The surface this binder covers is mostly helical, with a hydrophobic patch, a glycine-containing loop at one end and charged side chains around the rim. It belongs to the VPS9 domain of human ALS2 C-terminal-like protein.

Target sequence: LFPDTQLLEFLDVQKHLWPLKDLTLTSNQRYSLVRDKCFLSATECLQKIMTTVDPREKLEVLERTYGEIEGTVSRVLGREYKLPMDDLLPLLIYVVSRARIQHLGAEIHLIRDMMDPNHTGGLYDFLLTALESCYEHIQKEDMRLHR

The starting design was a 71-residue, three-helix minibinder: QLEELKREIRKLFKEASKKFDAKEIYRLFNKVFRKILRKLKFLSSGDFFEILRVAFRDIEEALEAVEKRRQ

In silico complex, binder last:
Amino acid sequence: LFPDTQLLEFLDVQKHLWPLKDLTLTSNQRYSLVRDKCFLSATECLQKIMTTVDPREKLEVLERTYGEIEGTVSRVLGREYKLPMDDLLPLLIYVVSRARIQHLGAEIHLIRDMMDPNHTGGLYDFLLTALESCYEHIQKEDMRLHR
Amino acid sequence: QLEELKREIRKLFKEASKKFDAKEIYRLFNKVFRKILRKLKFLSSGDFFEILRVAFRDIEEALEAVEKRRQ
């Protein structure tokens, strides 16, 4: 796991990719959303993956986490904000890094192994792939920082 | 090169959105994701993030196009 400060610095380096679809945000608003305790509800929601047993319930936790992220952004901005997918990824990376889920890689594997084959290529598979993307990115960044 | 990969991904999803349904678009995305993962060790952390962002944007646009086509 890498510190919140290093993650925020990483997002700052990538700020031209972060929130390309909402040019009305000031720099302070963007950093407030990332550094603010506003995403605590999404983080606490995602952590429930560790305490749920049923893989379907874990997928529901993941879906709710997405909703919490979007709801938080809307509340901070004071307006309904449909979260574009390319804005979701950096926010999800931040939430995942803060959740500090033990053995997240193993959790992802468990969910995939028990996923209904008839739901492969559906929304749940997509959401799980988004989570896996965040995990792999965080792992790669963590390895880079630790040599 | 990163720009060429981004153009390839965009072209792929644009073409798919004209003839595939949502389930097929999600399947295509999963195939693209696995291809990106195989290149992970050859990409900087920033380039990996950028290509993932592009892929997510492209699938969203493809799904929107599929929905409009159905209406």
């Amino acid at each position: 796991l890498f510190p919140d400060t290093q993650l925020l610095e990483f997002l700052d380096v990538q700020k031209h990719l972060w929130p390309l679809k909402d040019l009305t945000l000031t720099s302070n608003q963007r950093y407030s959303l990332v550094r603010d305790k506003c995403f605590l509800s999404a983080t606490e929601c995602l952590q429930k993956i560790m305490t749920t047993v049923d893989p379907r319930e874990k997928l529901e936790v993941l879906e709710r986490t997405y909703g919490e992220i979007e709801g938080t952004v809307s509340r901070v901005l004071g307006r309904e904000y449909k979260l574009p997918m390319d804005d979701l990824l950096p926010l999800l990376i931040y939430v995942v890094s803060r959740a500090r889920i033990q053995h997240l890689g193993a959790e992802i594997h468990l969910i995939r192994d028990m996923m209904d084959p008839n739901h492969t290529g559906g929304l749940y598979d997509f959401l799980l792939t988004a989570l896996e993307s965040c995990y792999e990115h965080i792992q790669k960044e963590d390895m880079r920082l630790h040599r | 090169q990163l720009e060429e990969l981004k153009r390839e991904i965009r072209k792929l999803f644009k073409e798919a959105s004209k003839k595939f349904d949502a389930k097929e678009i999600y399947r295509l995305f999963n195939k693209v994701f696995r291809k990106i993962l195989r290149k992970l060790k050859f990409l900087s952390s920033g380039d990996f993030f950028e290509i993932l962002r592009v892929a997510f944007r492209d699938i969203e646009e493809a799904l929107e196009a599929v929905e409009k086509r159905r209406q």

All structures and binding effects described here were computed, not measured.

In the starting model, binder helix 2 laid Y26, F29 and F33 along the target from G121 to S133. Helix 3 set F49 and F56 against the hydrophobic patch around target L89. Each round made substitutions in the best design so far, called the reference, and was judged against it.

In round 1, the F49I+I59L substitutions reduced predicted affinity. Binder F49 had rested on target L17, L89, P90, I93 and H137, and binder I59 on target F126. The variant could not be placed reliably on the target. Isoleucine, which branches close to the backbone, may have fitted poorly at position 49, but the two effects were not separated.

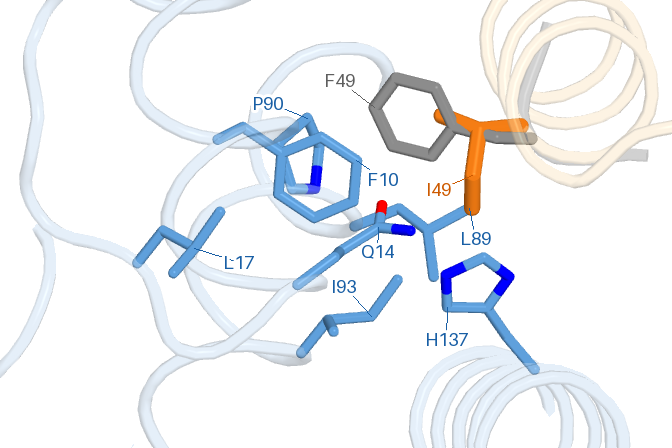
F49I near target L89, P90, I93 and H137, with the old side chain gray, the new one orange and target residues blue. Throughout, dashed lines are the polar contacts of just the one model drawn; a bond that most other predictions lack is treated as absent in the text.

Edited by G46S in round 2, the binder was expected to bind less strongly. Its glycine had made no steady target contact, and the serine variant had no dependable pose, so the contacts did not explain the loss.

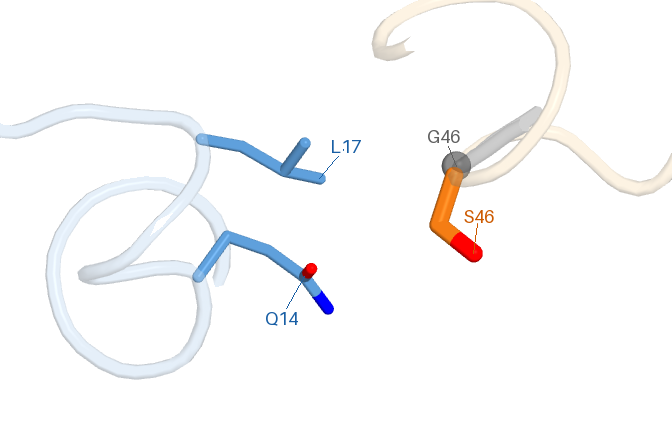
G46S with target Q14 and L17.

In round 3, G46H+E60F seemed to diminish computed affinity sharply. Binder E60 had lain against target P84 and M85, hydrogen bonding to the M85 backbone. Phenylalanine's side chain cannot make that bond, and histidine added bulk where there had been none. With no trustworthy pose, either remained a possible cause.

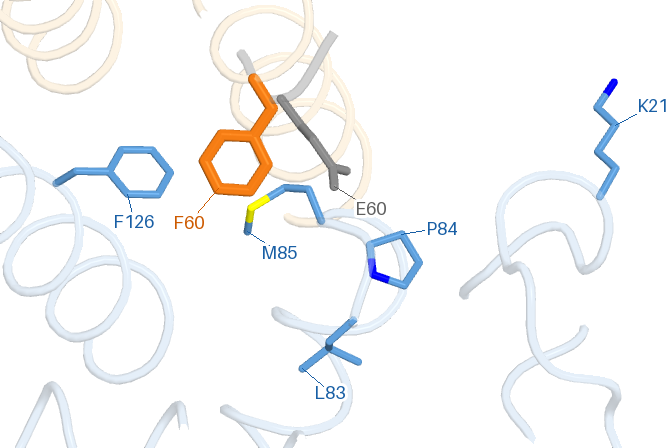
E60F with target P84, M85 and F126.

Round 4 brought N30R+I59A: a far better binder by prediction, and the new reference. Binder N30 had hydrogen bonded to target D125 and T129, whereas arginine formed a salt bridge with D125, despite lying near the target's positive R112. The smaller A59 still touched target F126, and binder F56 gained contact with target T129. The new charge pair may have helped, though neither substitution was tested alone.

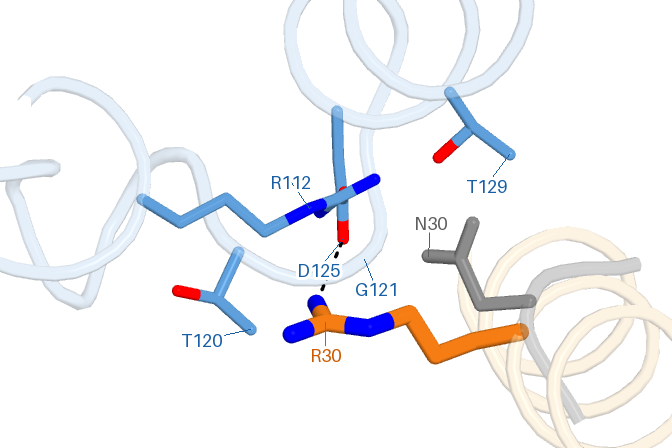
N30R with target R112, D125 and T129.

Under F29L+L40K in round 5, modelled binding improved, and both substitutions were carried forward. Binder L29 kept the contact with target F126 but gave up T129. K40 preserved leucine's contacts with target K140 and added a salt bridge to target E136, plus a hydrogen bond to its backbone. Lysine plausibly suited this rim because it offers a carbon chain for packing and a charged tip for pairing, although F29L may also have contributed.

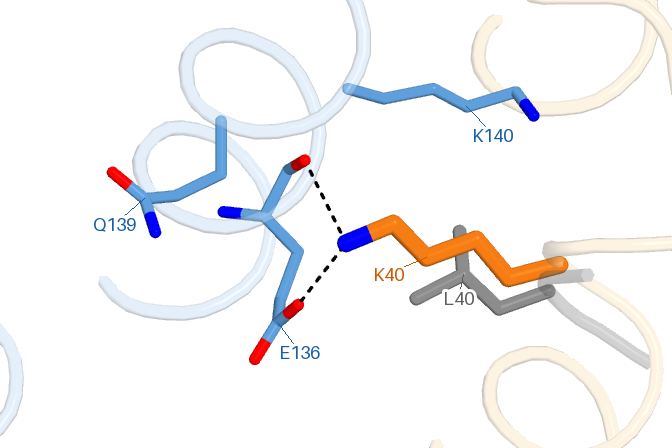
L40K with target E136, Q139 and K140.

In the K11R+K23N+Y26F variant of round 6, predicted binding was weaker than in the reference. Binder position 11 stayed off the interface, N23 still touched target G121, and F26 covered the same residues as tyrosine. Elsewhere, binder R30 lost its salt bridge to target D125 while binder R34 gained one to target E132. These mixed shifts pointed to no single cause.

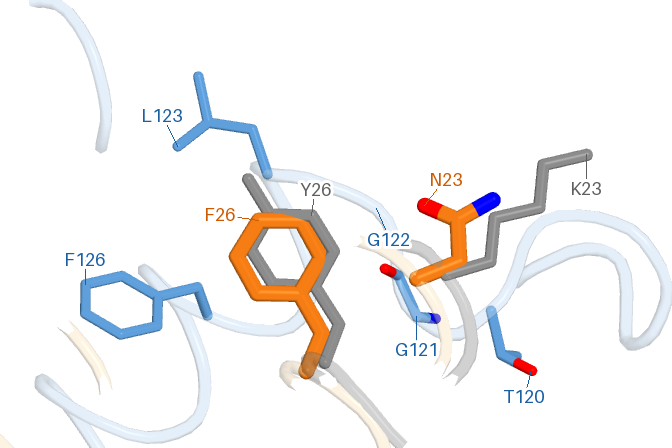
Y26F and K23N with target G121, G122, L123 and F126.

In round 7, the K23N+Y26F+F33L substitutions greatly reduced predicted affinity and left no reliable pose. Binder F33 had spanned target T129, E132 and S133. Since the other two substitutions had featured in the previous, milder loss, removing this broad ring probably added to the damage.

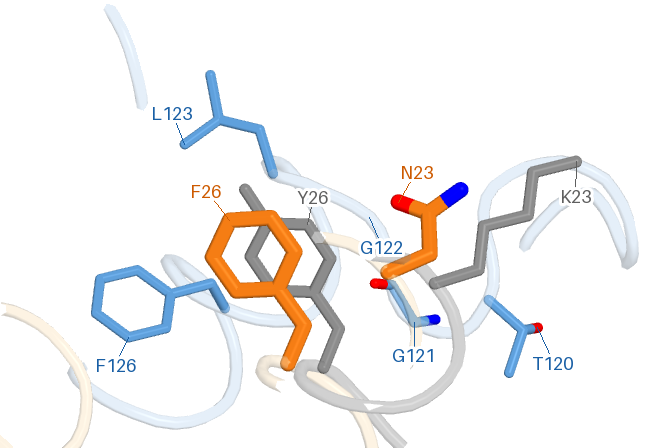
Y26F and K23N beside target T120 to L123 and F126.

With Y26F+K41D in round 8, the binder was expected to bind about as strongly, and the reference stayed. Binder F26 kept tyrosine's contacts, suggesting that the hydroxyl was dispensable. Position 41 only grazed target K140 with either charge, and binder R30 switched its salt bridge from target D125 to E132.

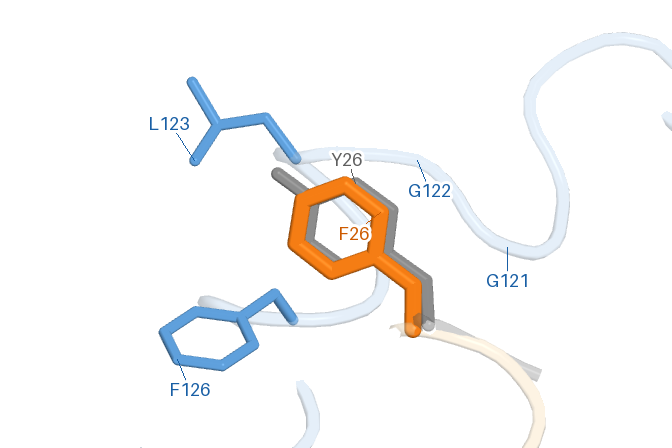
Y26F with target G121, G122, L123 and F126.

In round 9, R27Q+K40H+F49D seemed to diminish computed affinity severely, and no convincing pose emerged. Binder R27 had only brushed the target loop, but K40 had paired with target E136, which a mostly neutral histidine would do poorly. Aspartate at binder position 49 would face the nonpolar target L89, P90 and I93, probably a costly place to bury a charge.

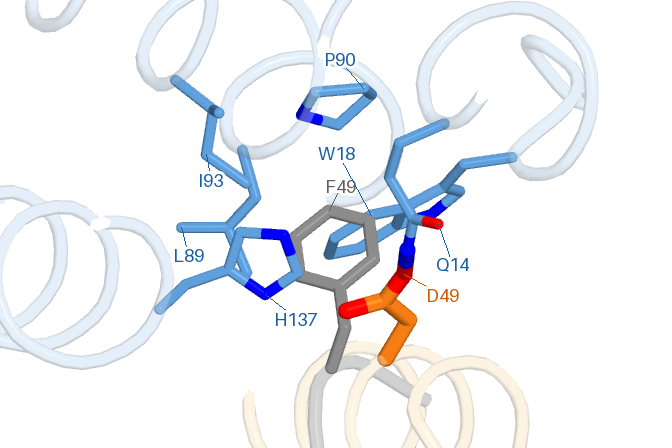
F49D with target L89, P90, I93 and H137.

Round 10 tried K14E+Y26F: essentially no change in predicted binding, and no change of reference. Binder position 14 had no steady target contact before or after. F26 lost touch with target L123 but still covered G121, G122 and F126, again suggesting that the ring was enough.

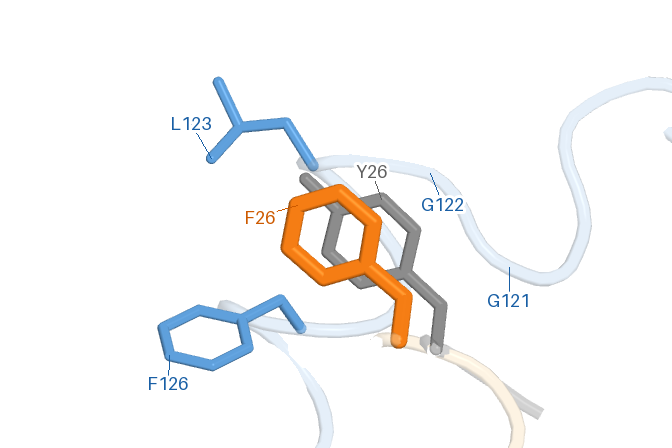
Y26F beside target G121 to L123 and F126.

Under Y26F+F49L+A59L in round 11, modelled binding improved slightly, making this the reference. Binder F26 retained tyrosine's contacts. L49 held target L89 and H137 but released P90 and I93, while L59 packed against target M85 and F126, where alanine had by then hardly reached F126. Fuller packing there may have offset the smaller side chain at 49 and the loss of binder R30's bridge to target D125. Leucine's acceptance at 59 also cast suspicion on F49I in round 1, although the backgrounds differed.

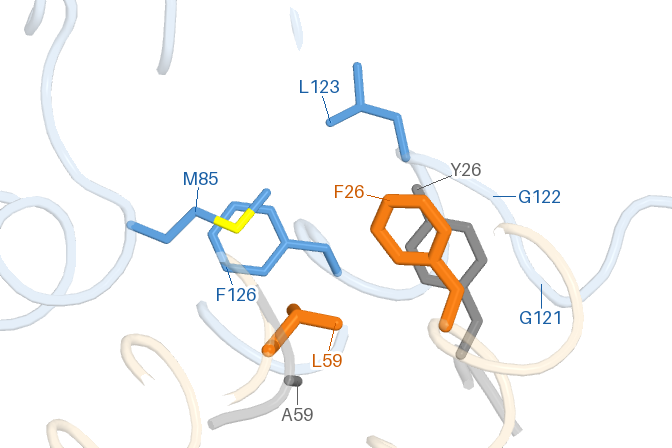
Y26F and A59L with target M85, G121, L123 and F126.

In the F26H+F33K+L37R variant of round 12, predicted binding was far weaker than in the reference, with no dependable pose. Binder F26 had covered the target loop, while F33 and L37 had followed the target helix from T129 to E136. Making all three polar or charged probably stripped helix 2 of much of its hydrophobic face.

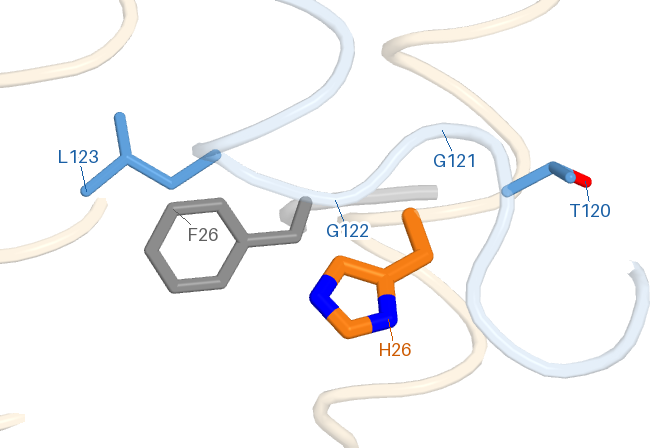
F26H with target T120 to L123, the old binder laid onto the new pose.

In round 13, the V32T+K41D substitutions greatly reduced predicted affinity, and the binder's placement became uncertain. Target contacts offered little explanation, since binder V32 had no steady ones and K41 only skimmed target K140. K41D had been tolerated in round 8, so the polar threonine may have disturbed the binder's own packing.

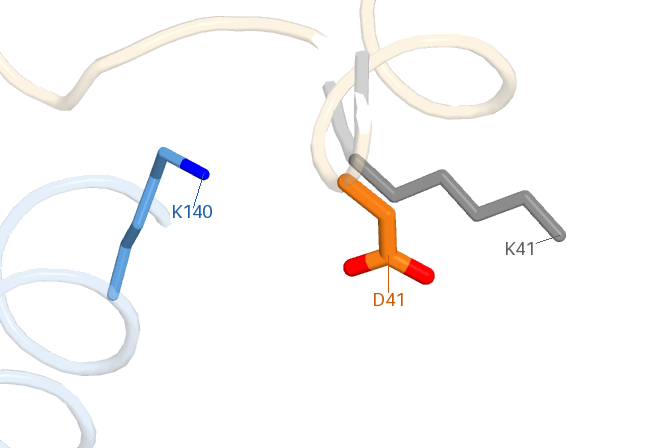
K41D with target K140.

Edited by A55L in round 14's place would be a mistake of order; round 14 itself applied F48Y+F56L, and the binder was expected to bind far less strongly. Binder F48 had leaned on target E136, H137 and K140, while F56 had bridged target M85, D86 and L89 to F126, T129 and A130. No reliable pose remained. Leucine may have been too small for that span, or tyrosine's hydroxyl hard to accommodate.

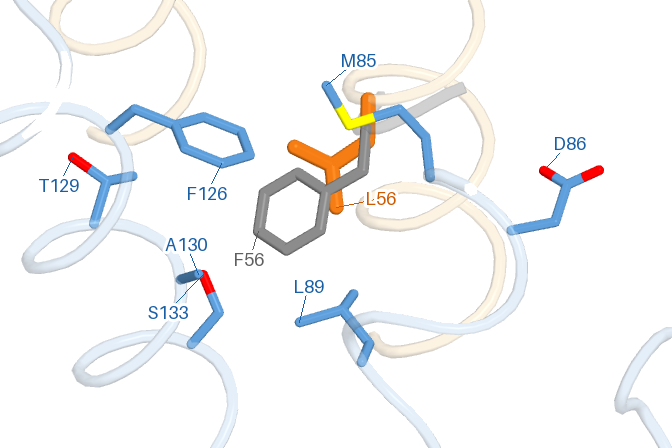
F56L with target M85, L89, F126 and A130.

In round 15, A55L seemed to enhance computed affinity slightly, and it joined the reference. Neither side chain made steady contact with the target, and binder K40 lost its hydrogen bond to the target E136 backbone. The contacts therefore did not explain the gain, though better packing within the binder was one possibility.

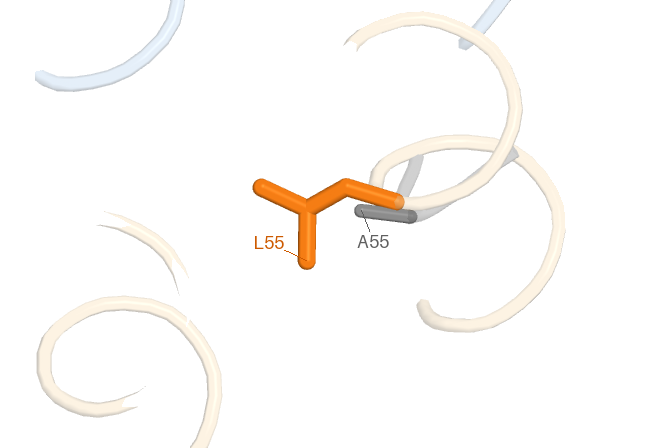
A55L, with no target residue close enough to draw.

Round 16 tested R30Y: a far worse binder by prediction, without a trustworthy pose. In the reference, binder R30 lay near target R112 and no longer bridged to D125, so a broken salt bridge was not an evident cause. A rigid ring may have suited this polar edge less well than flexible arginine.

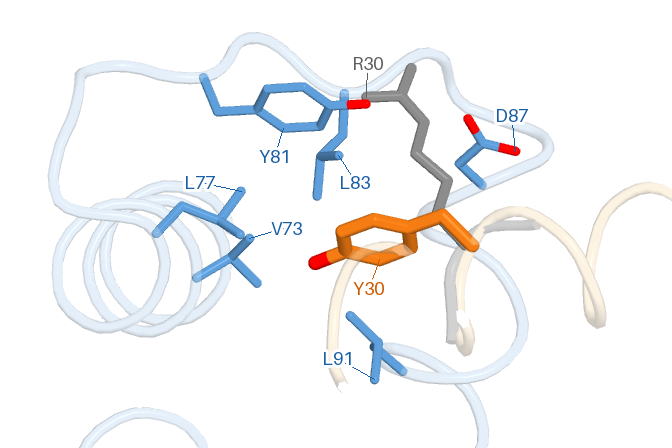
R30Y with target L77, Y81, L83 and D87, the old binder laid onto the new pose.

Under F56H+L63W in round 17, modelled binding was badly impaired, and the pose was uncertain. Binder F56 had nestled among target M85, L89, F126 and A130, and binder L63 had touched target M85. Histidine may have been too polar for that hollow, or tryptophan too bulky beside it.

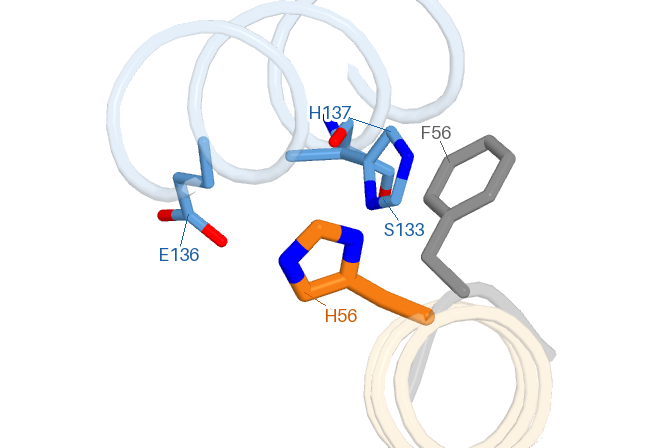
F56H with target S133, E136 and H137, the old binder laid onto the new pose.

In the R30D+F33Y variant of round 18, predicted binding was weaker than in the reference. Binder D30 removed the like-charge encounter with target R112 but scarcely reached it, forming no salt bridge. Y33 kept phenylalanine's contacts, while binder L29 lost target T129. Aspartate may have been unwelcome near the target's acidic D125 and E132, though the added hydroxyl could also have mattered.

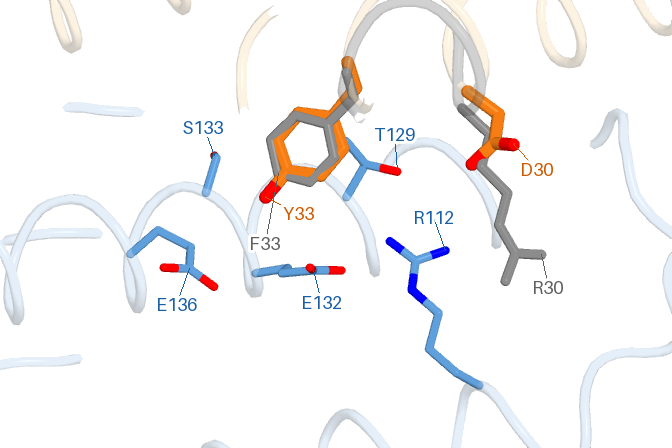
F33Y and R30D with target R112, T129, E132 and S133.

The best design overall came from round 15 and was predicted to bind far better than the start. It carried Y26F+F29L+N30R+L40K+F49L+A55L+I59L.

Final sequence: QLEELKREIRKLFKEASKKFDAKEIFRLLRKVFRKILRKKKFLSSGDFLEILRVLFRDLEEALEAVEKRRQ

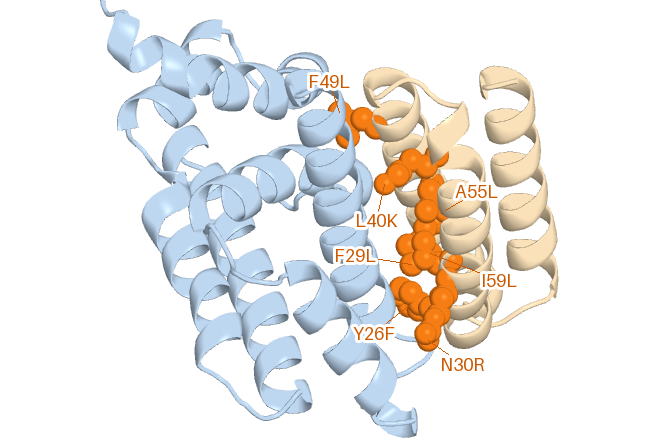
The whole final complex, with the target pale blue, the binder pale orange and side chains that differ from the start as orange spheres.

For this target, the predictions favored a hydrophobic binder face with charged edges. Phenylalanine at binder position 56 spanned target M85, L89 and F126, supported by leucines at 29 and 59. Binder F33 and F48 covered the target helix from T129 to K140, and either phenylalanine or tyrosine at 26 suited the glycine loop. Position 49 accepted phenylalanine or leucine against target L89 and H137. At the rim, the favored design kept arginine at 30 and paired binder K40 with target E136, and binder R53 with target D86 and D87.

The predictions disfavored serine in place of binder G46 and tyrosine at 30, each tested alone. Less directly, because the substitutions came in groups, they argued against shrinking F33 or F56, placing isoleucine or aspartate at 49, and putting polar or charged side chains at the binder's hydrophobic positions, even those off the interface.